Single-residue variants of a minibinder against the DsbD N-terminal domain

The target is a Pseudomonadota protein containing the N-terminal domain of the thiol:disulfide interchange protein DsbD: MKRLLGLLLVMLASPVMADPIEITEVVAQKGKNGWRFDVTILHPDTGWDHYVDGWVVRTEDGTELGARPLAHPHETEQPFTRSVSGVVIPEDIETVYIFANCSQDGETSPPFAVELSQ

The starting design is a minibinder of 84 residues: NGTASEEALLAAIRQIKRVFRQMDSFEEFERRAAAILARGMQAIEDPELQPTLVSFFEYMLRKHQRNLARRAAGLPDEPDTGGQ

Modelled complex:
Amino acid sequence: MKRLLGLLLVMLASPVMADPIEITEVVAQKGKNGWRFDVTILHPDTGWDHYVDGWVVRTEDGTELGARPLAHPHETEQPFTRSVSGVVIPEDIETVYIFANCSQDGETSPPFAVELSQ
Amino acid sequence: NGTASEEALLAAIRQIKRVFRQMDSFEEFERRAAAILARGMQAIEDPELQPTLVSFFEYMLRKHQRNLARRAAGLPDEPDTGGQ
């Protein structure tokens, strides 16, 4: 009966993959009033439902030290770089981590480790 | 530049989101969001960012309408846009 083959509905579903956020470069520079971070992002932003809406600087234990909200989608400016300055980092911290957030999918990038030069 | 205009854009977006969470009536939301849009357009000096705020305003109007339709169908509202 050919209807039984049709009812086997092919379950060859492709894996559903989130559009991961790529943090392609981070430049950290110590200033007199705290650290500056220049963070370069690559992500296929498509509009207000799906865009990178910010990134944060965290310690290894998860303490947030700084944040850079991104006010709008970047559908054509890709990759793009945005900055935050004045990030106060305790002297005993040697590594911080950048996390980027997607409005739809959350923090889909791996953390980007940043070694702080003394 | 863009930093002051970007900050003005972000501020207007946050205000529209706040009103969106508060207003169940589409007419009231539209009226309040339009007032925020008008003030935001005056604060945004970069003319390339002004259409972006209009785009967000229109997106939020459509989202409000979709949420009303979802409620009529017994469904929860759509998730909020954006992170913290």

The site spans target loop residues W48, D49, Y51, L70, A71, H72, S103 and Q104, and strand residues D53, R68, P69 and R82 to S85. Binder helix 1 lies along target R68, P69 and A71 and reaches W48, while helix 3 meets W48, D49 and H72. All structures and effects on binding are computed by a predictive model, and none is measured. Each variant makes one change to the incumbent, the best design so far, and only a change that improves on it is carried forward.

The first change, S55->V, is in binder helix 3, where the serine hydrogen bonds to target W48. Introduced into the starting design, it produces a predicted loss in binding. Valine only grazes W48 and has no hydroxyl, so the missing hydrogen bond is the likely cost.

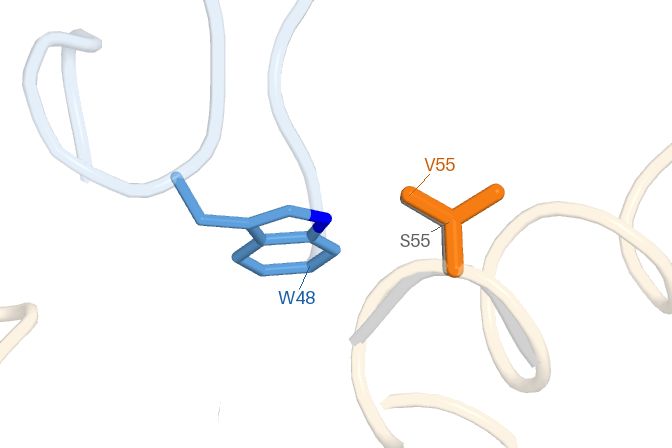
Binder S55->V beside target W48, with the old side chain in gray, the new one in orange and the target in blue. In every panel, a dashed line is a polar contact in that particular model; the discussion ignores those that don't recur across predictions.

S55->F replaces the same hydrogen-bonding serine with an aromatic residue. This variant's predicted grip on the target is far looser than the incumbent's. The model cannot place the binder with confidence, so no contacts can be read, but a large ring plausibly does not fit where a small polar group meets target W48.

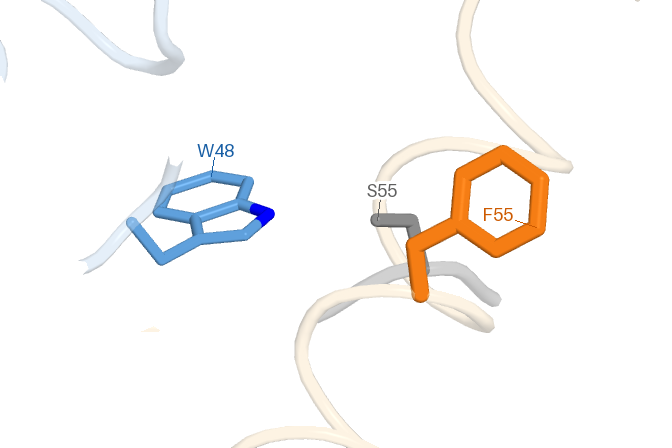
Binder S55->F, shown with target W48.

L10->I alters a helix 1 leucine that rests against target P69 and A71. If this change were made, binding would be expected to suffer. Isoleucine touches the same residues, so the contacts do not explain the loss; branching nearer the backbone may suit the helix or the surface less well.

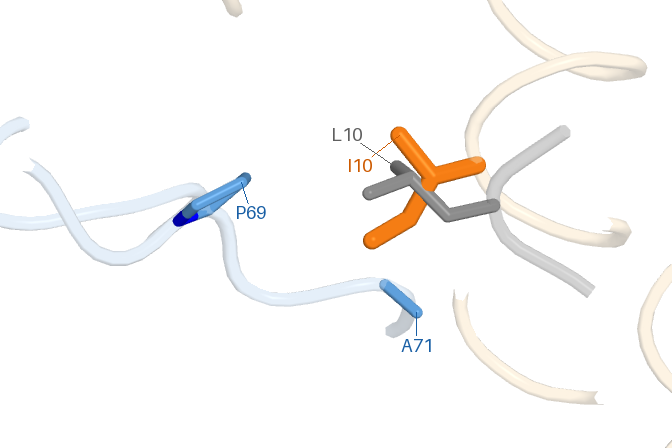
Binder L10->I, shown with target P69 and A71.

Y59->R replaces a helix 3 tyrosine that lies against target W48 and D49 and hydrogen bonds to D49. The computed verdict is strongly detrimental. No reliable bound arrangement emerges. Although arginine could in principle pair with the aspartate, its flexible chain is probably a poor substitute for a flat, rigid ring.

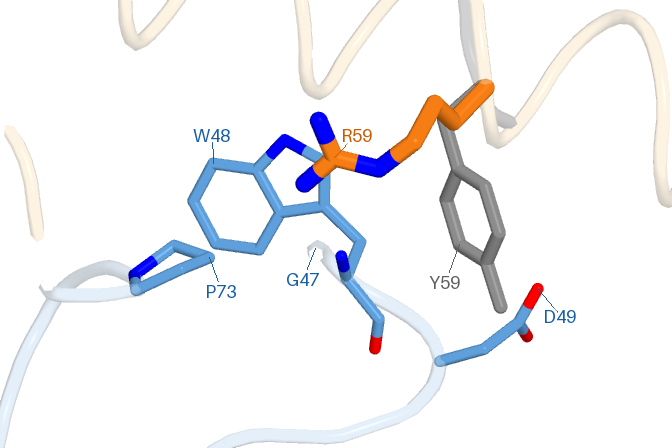
Binder Y59->R superimposed on the earlier design's pose, with target G47, W48, D49 and P73.

F56->M changes another helix 3 aromatic, a phenylalanine in contact with target W48. Against the target, the variant is predicted to perform worse than the incumbent. Methionine still reaches W48, which suggests that a flexible hydrophobic chain only partly replaces the packing of one ring against another.

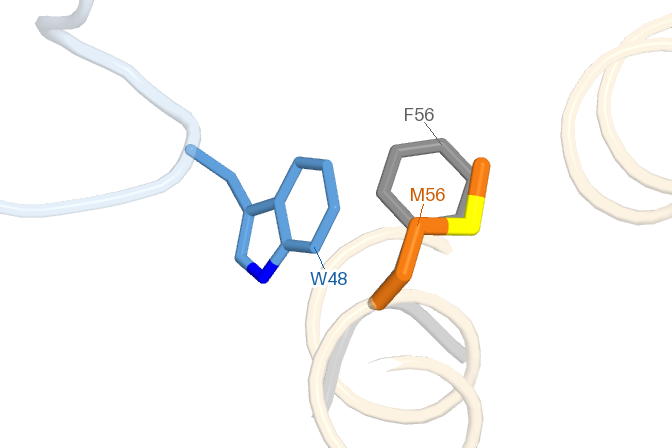
Binder F56->M, shown with target W48.

G2->P falls in the binder's N-terminal loop, where the glycine has no lasting contact with the target. The change produces a gain in predicted binding, and this variant becomes the incumbent. Proline sits against target R68 and P69, and the backbone of neighboring binder N1 gains a hydrogen bond to R68. The ring probably both adds packing surface and restrains a flexible terminus alongside the target's strands.

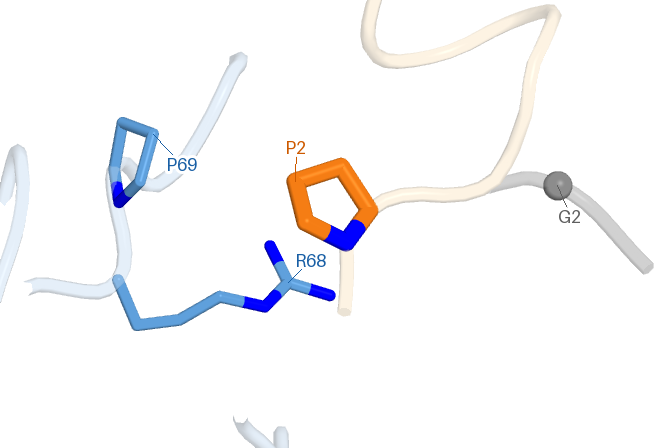
Binder G2->P with target R68 and P69, the old binder superimposed on the new pose.

In the design now carrying P2, Y59->I puts an aliphatic side chain in place of the tyrosine that contacts target W48 and D49. The modelled hold on the target is much looser than before. The binder's placement is too uncertain to yield contacts. Isoleucine has neither ring nor hydroxyl, and hydrophobicity alone appears insufficient here.

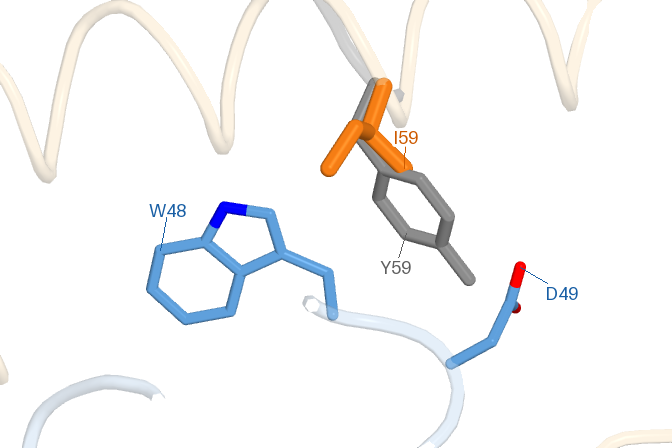
Binder Y59->I superimposed on the earlier design's pose, with target W48 and D49.

L9->T shortens a helix 1 leucine that touches target A71 and H72 in the incumbent. With this change, binding is expected to stay about the same, and leucine is retained. Threonine keeps the A71 contact and gives up H72, while binder L49 comes to rest against that histidine, possibly making up the difference.

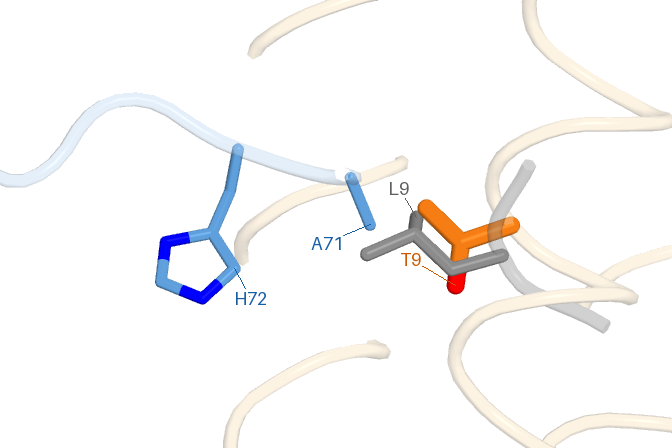
Binder L9->T, shown with target A71 and H72.

G82->D adds a charge to the binder's C-terminal loop, at a glycine that only brushes target D53 and S103. The model judges the change inconsequential. The aspartate finds no consistent partner, and the backbone of binder G83 loses its hydrogen bond to D53, which suggests that this bond contributes little.

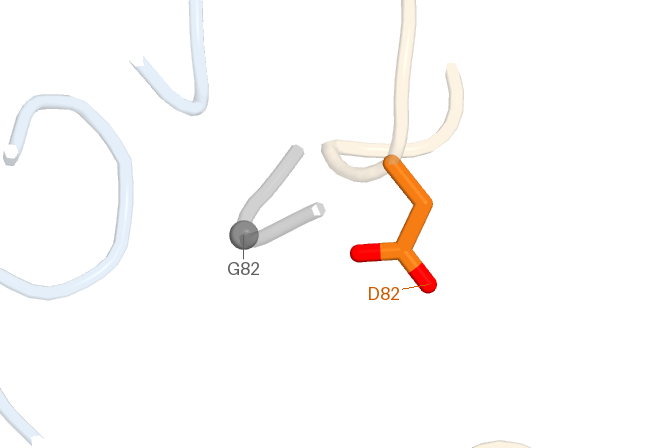
Binder G82->D, with the old binder superimposed on the new pose and no target residue near enough to draw.

F56->V places a small branched residue where the helix 3 phenylalanine meets target W48. The variant performs far worse than the incumbent in the prediction, and no dependable model of its complex results. Valine is shorter than methionine and costs more, so this position probably needs enough reach to cover the tryptophan, ideally with a ring.

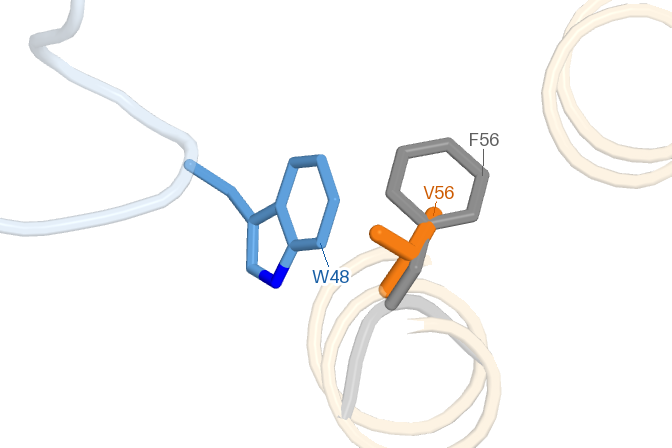
Binder F56->V superimposed on the earlier design's pose, with target W48.

N1->H changes the binder's first residue, whose backbone hydrogen bonds to target R68 and S83, including a main-chain pairing with S83, and whose side chain bonds to the backbone of target S85. Introduced into the incumbent, it produces a large predicted loss in binding. Histidine keeps the S83 bonds but lacks those to R68 and S85. Its bulkier ring may be unable to present a polar atom to the S85 backbone as asparagine does.

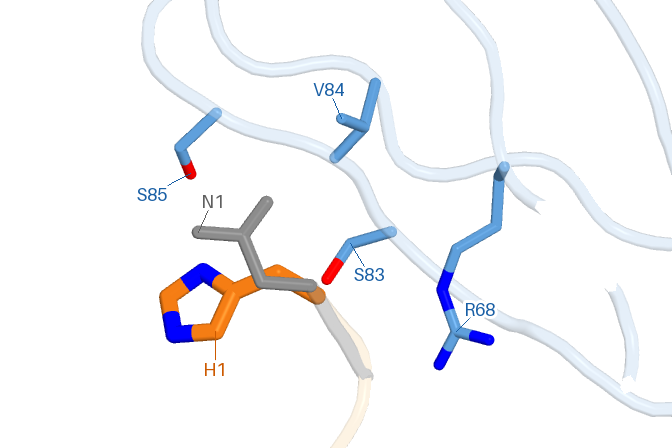
Binder N1->H, shown with target R68, S83, V84 and S85.

Y59->Q substitutes an amide for the tyrosine that lies on target W48 and D49 and hydrogen bonds to the latter. The predicted grip is far weaker than the incumbent's. Glutamine nevertheless touches W48 and bonds to D49, and binder N1 even gains contacts with target V84 and S85. Packing against D49 is lost, however. Together with the arginine and isoleucine variants, this suggests that the tyrosine's broad ring matters and that a hydrogen bond cannot stand in for it.

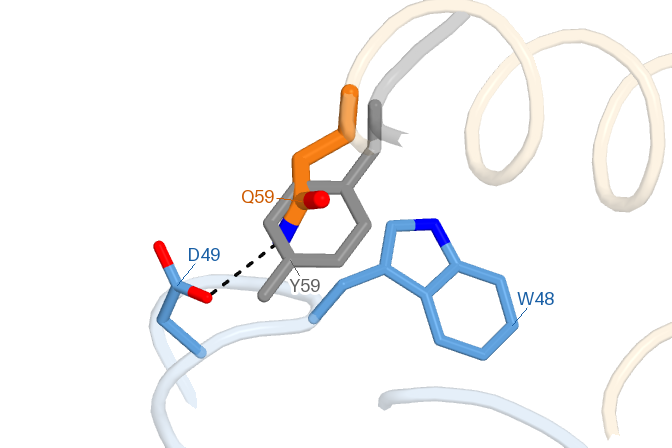
Binder Y59->Q, shown with target W48 and D49.

N1->Q lengthens by one methylene the asparagine that bonds to target R68, S83 and S85. Were this change made, predicted binding would be essentially untouched. Glutamine loses the R68 bond, as histidine does, but keeps the bond to the S85 backbone along with those to S83. The S85 bond is therefore the likelier reason that the two variants differ.

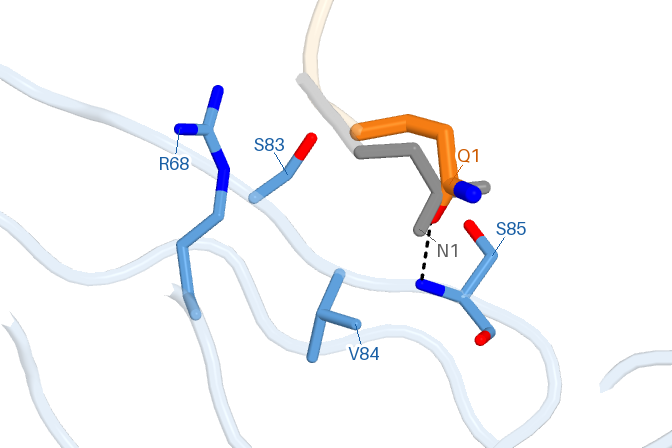
Binder N1->Q, shown with target R68, S83, V84 and S85.

T81->D replaces a threonine in the C-terminal loop that leans on target S103. The computed verdict is neutral. Aspartate makes no persistent contact, and the bond from the binder G83 backbone to target D53 again disappears. As at position 82, the tail's contacts seem to be dispensable.

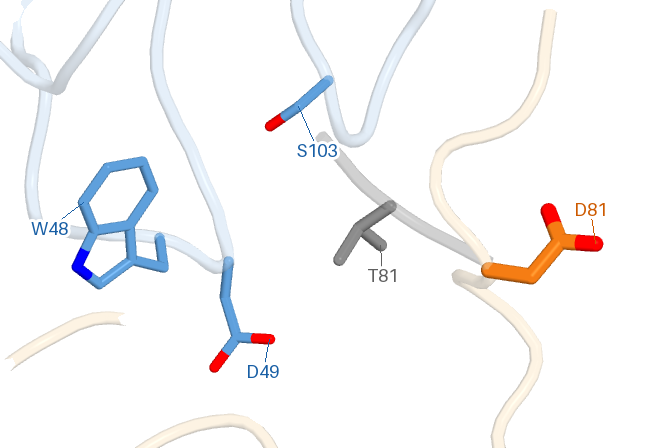
Binder T81->D, shown with target W48, D49 and S103.

L9->M exchanges the helix 1 leucine next to target A71 and H72 for a longer, unbranched residue. The variant is predicted to perform on par with the incumbent. Methionine stays on A71 and trades H72 for target W48. Since threonine is also tolerated, the exact shape of this side chain appears to matter little.

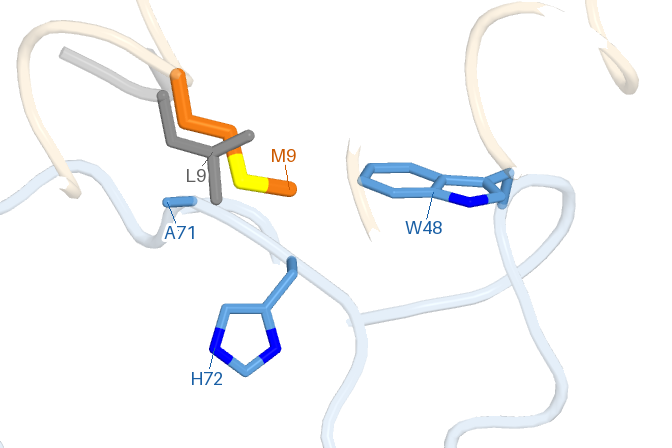
Binder L9->M, shown with target W48, A71 and H72.

N1->D turns the terminal asparagine, bonded to target R68, S83 and S85, into an acid of similar shape. It produces no net change in computed binding, so asparagine stays. Aspartate loses the R68 bond, keeps those to S83 and the S85 backbone, and adds a further S85 hydrogen bond and packing against target V84 and S85. Both tolerated replacements thus preserve the bond to the S85 backbone, while the extra contacts bring no evident benefit.

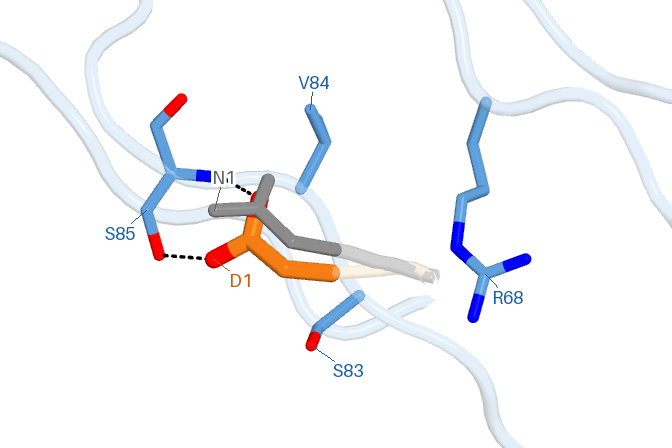
Binder N1->D, shown with target R68, S83, V84 and S85.

I13->K puts a charged residue in helix 1, in place of an isoleucine that contacts target W48. With this change, binding is expected to improve, and the variant becomes the incumbent, carrying both P2 and K13. Lysine still lies against W48 and adds hydrogen bonds to target Y51 and the backbone of A71, while binder G83 loses its bond to target D53. The lysine's methylene chain probably preserves the hydrophobic contact as its amine reaches polar groups that isoleucine cannot engage.

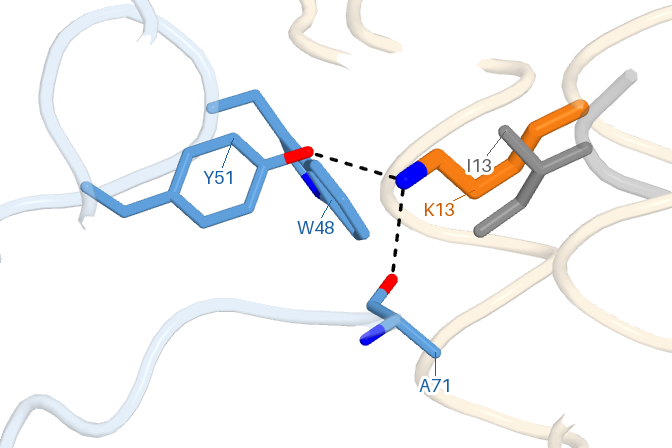
Binder I13->K, shown with target W48, Y51 and A71.

L9->P introduces proline into helix 1 of this incumbent, at the leucine touching target A71 and H72. The variant's modelled grip is far looser than before. Proline has no stable contact with the target, and binder N1 loses hydrogen bonds to target R68, S83 and S85, although the bond from binder G83 to target D53 returns. Unlike threonine and methionine, proline lacks the backbone NH that a helix needs, so it probably distorts helix 1 and displaces the N-terminus.

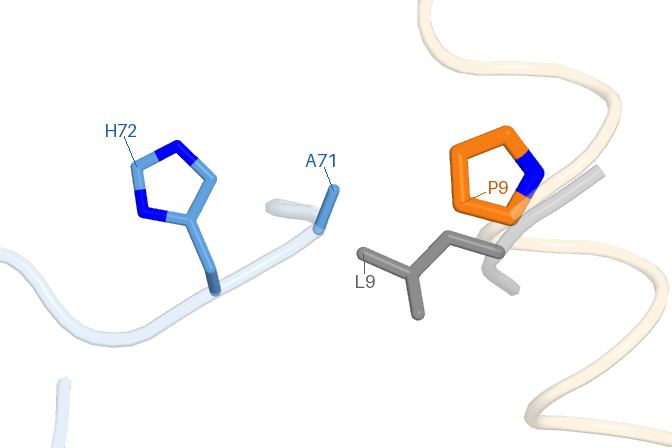
Binder L9->P, shown with target A71 and H72.

E6->Y replaces a helix 1 glutamate that forms a salt bridge with target R68 and touches A71. Against the target, the variant is predicted to perform far worse than the incumbent. Tyrosine lies against target L70 and A71 and bonds to the A71 backbone, but the salt bridge is gone. Binder N1 also loses backbone bonds to target R68 and S83, and binder P2 leaves target P69. The charge pair may therefore help seat the whole N-terminal segment, or the bulkier ring may push it aside.

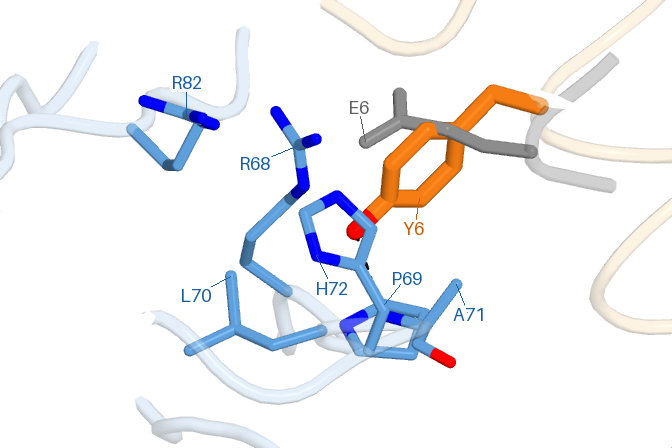
Binder E6->Y, shown with target R68, P69, L70, A71, H72 and R82.

The best design overall carries G2->P and I13->K, has a confidently modelled interface and ranks far above the start in predicted binding: NPTASEEALLAAKRQIKRVFRQMDSFEEFERRAAAILARGMQAIEDPELQPTLVSFFEYMLRKHQRNLARRAAGLPDEPDTGGQ

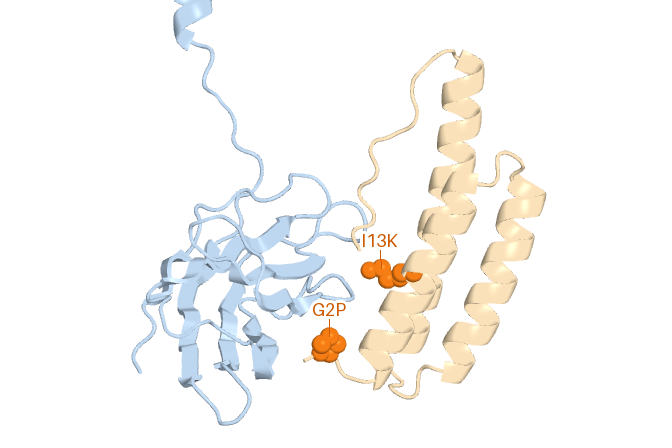
The whole final complex, with the target in pale blue, the binder in pale orange and the side chains that differ from the start as orange spheres.

The predictions favor a binder that surrounds target W48. On helix 3, this means a small hydrogen-bonding serine at position 55, a phenylalanine at 56, and a tyrosine at 59 that also covers and bonds to target D49. From helix 1, lysine is preferred to isoleucine at 13, apparently because it combines packing on W48 with bonds to target Y51 and A71. Along the target's strands, the models favor leucine at binder position 10, a glutamate at 6 paired with target R68, proline at 2, and an amide or acid at 1 that can bond to the backbone of target S85.

Binder position 9 accepts threonine or methionine, and tail positions 81 and 82 accept aspartate, without predicted gain. The changes that the predictions disfavor are removing the ring at 56 or 59, placing a larger hydrophobic residue at 55, and introducing isoleucine at 10, histidine at 1, tyrosine in place of the salt bridge at 6, or proline within helix 1 at 9.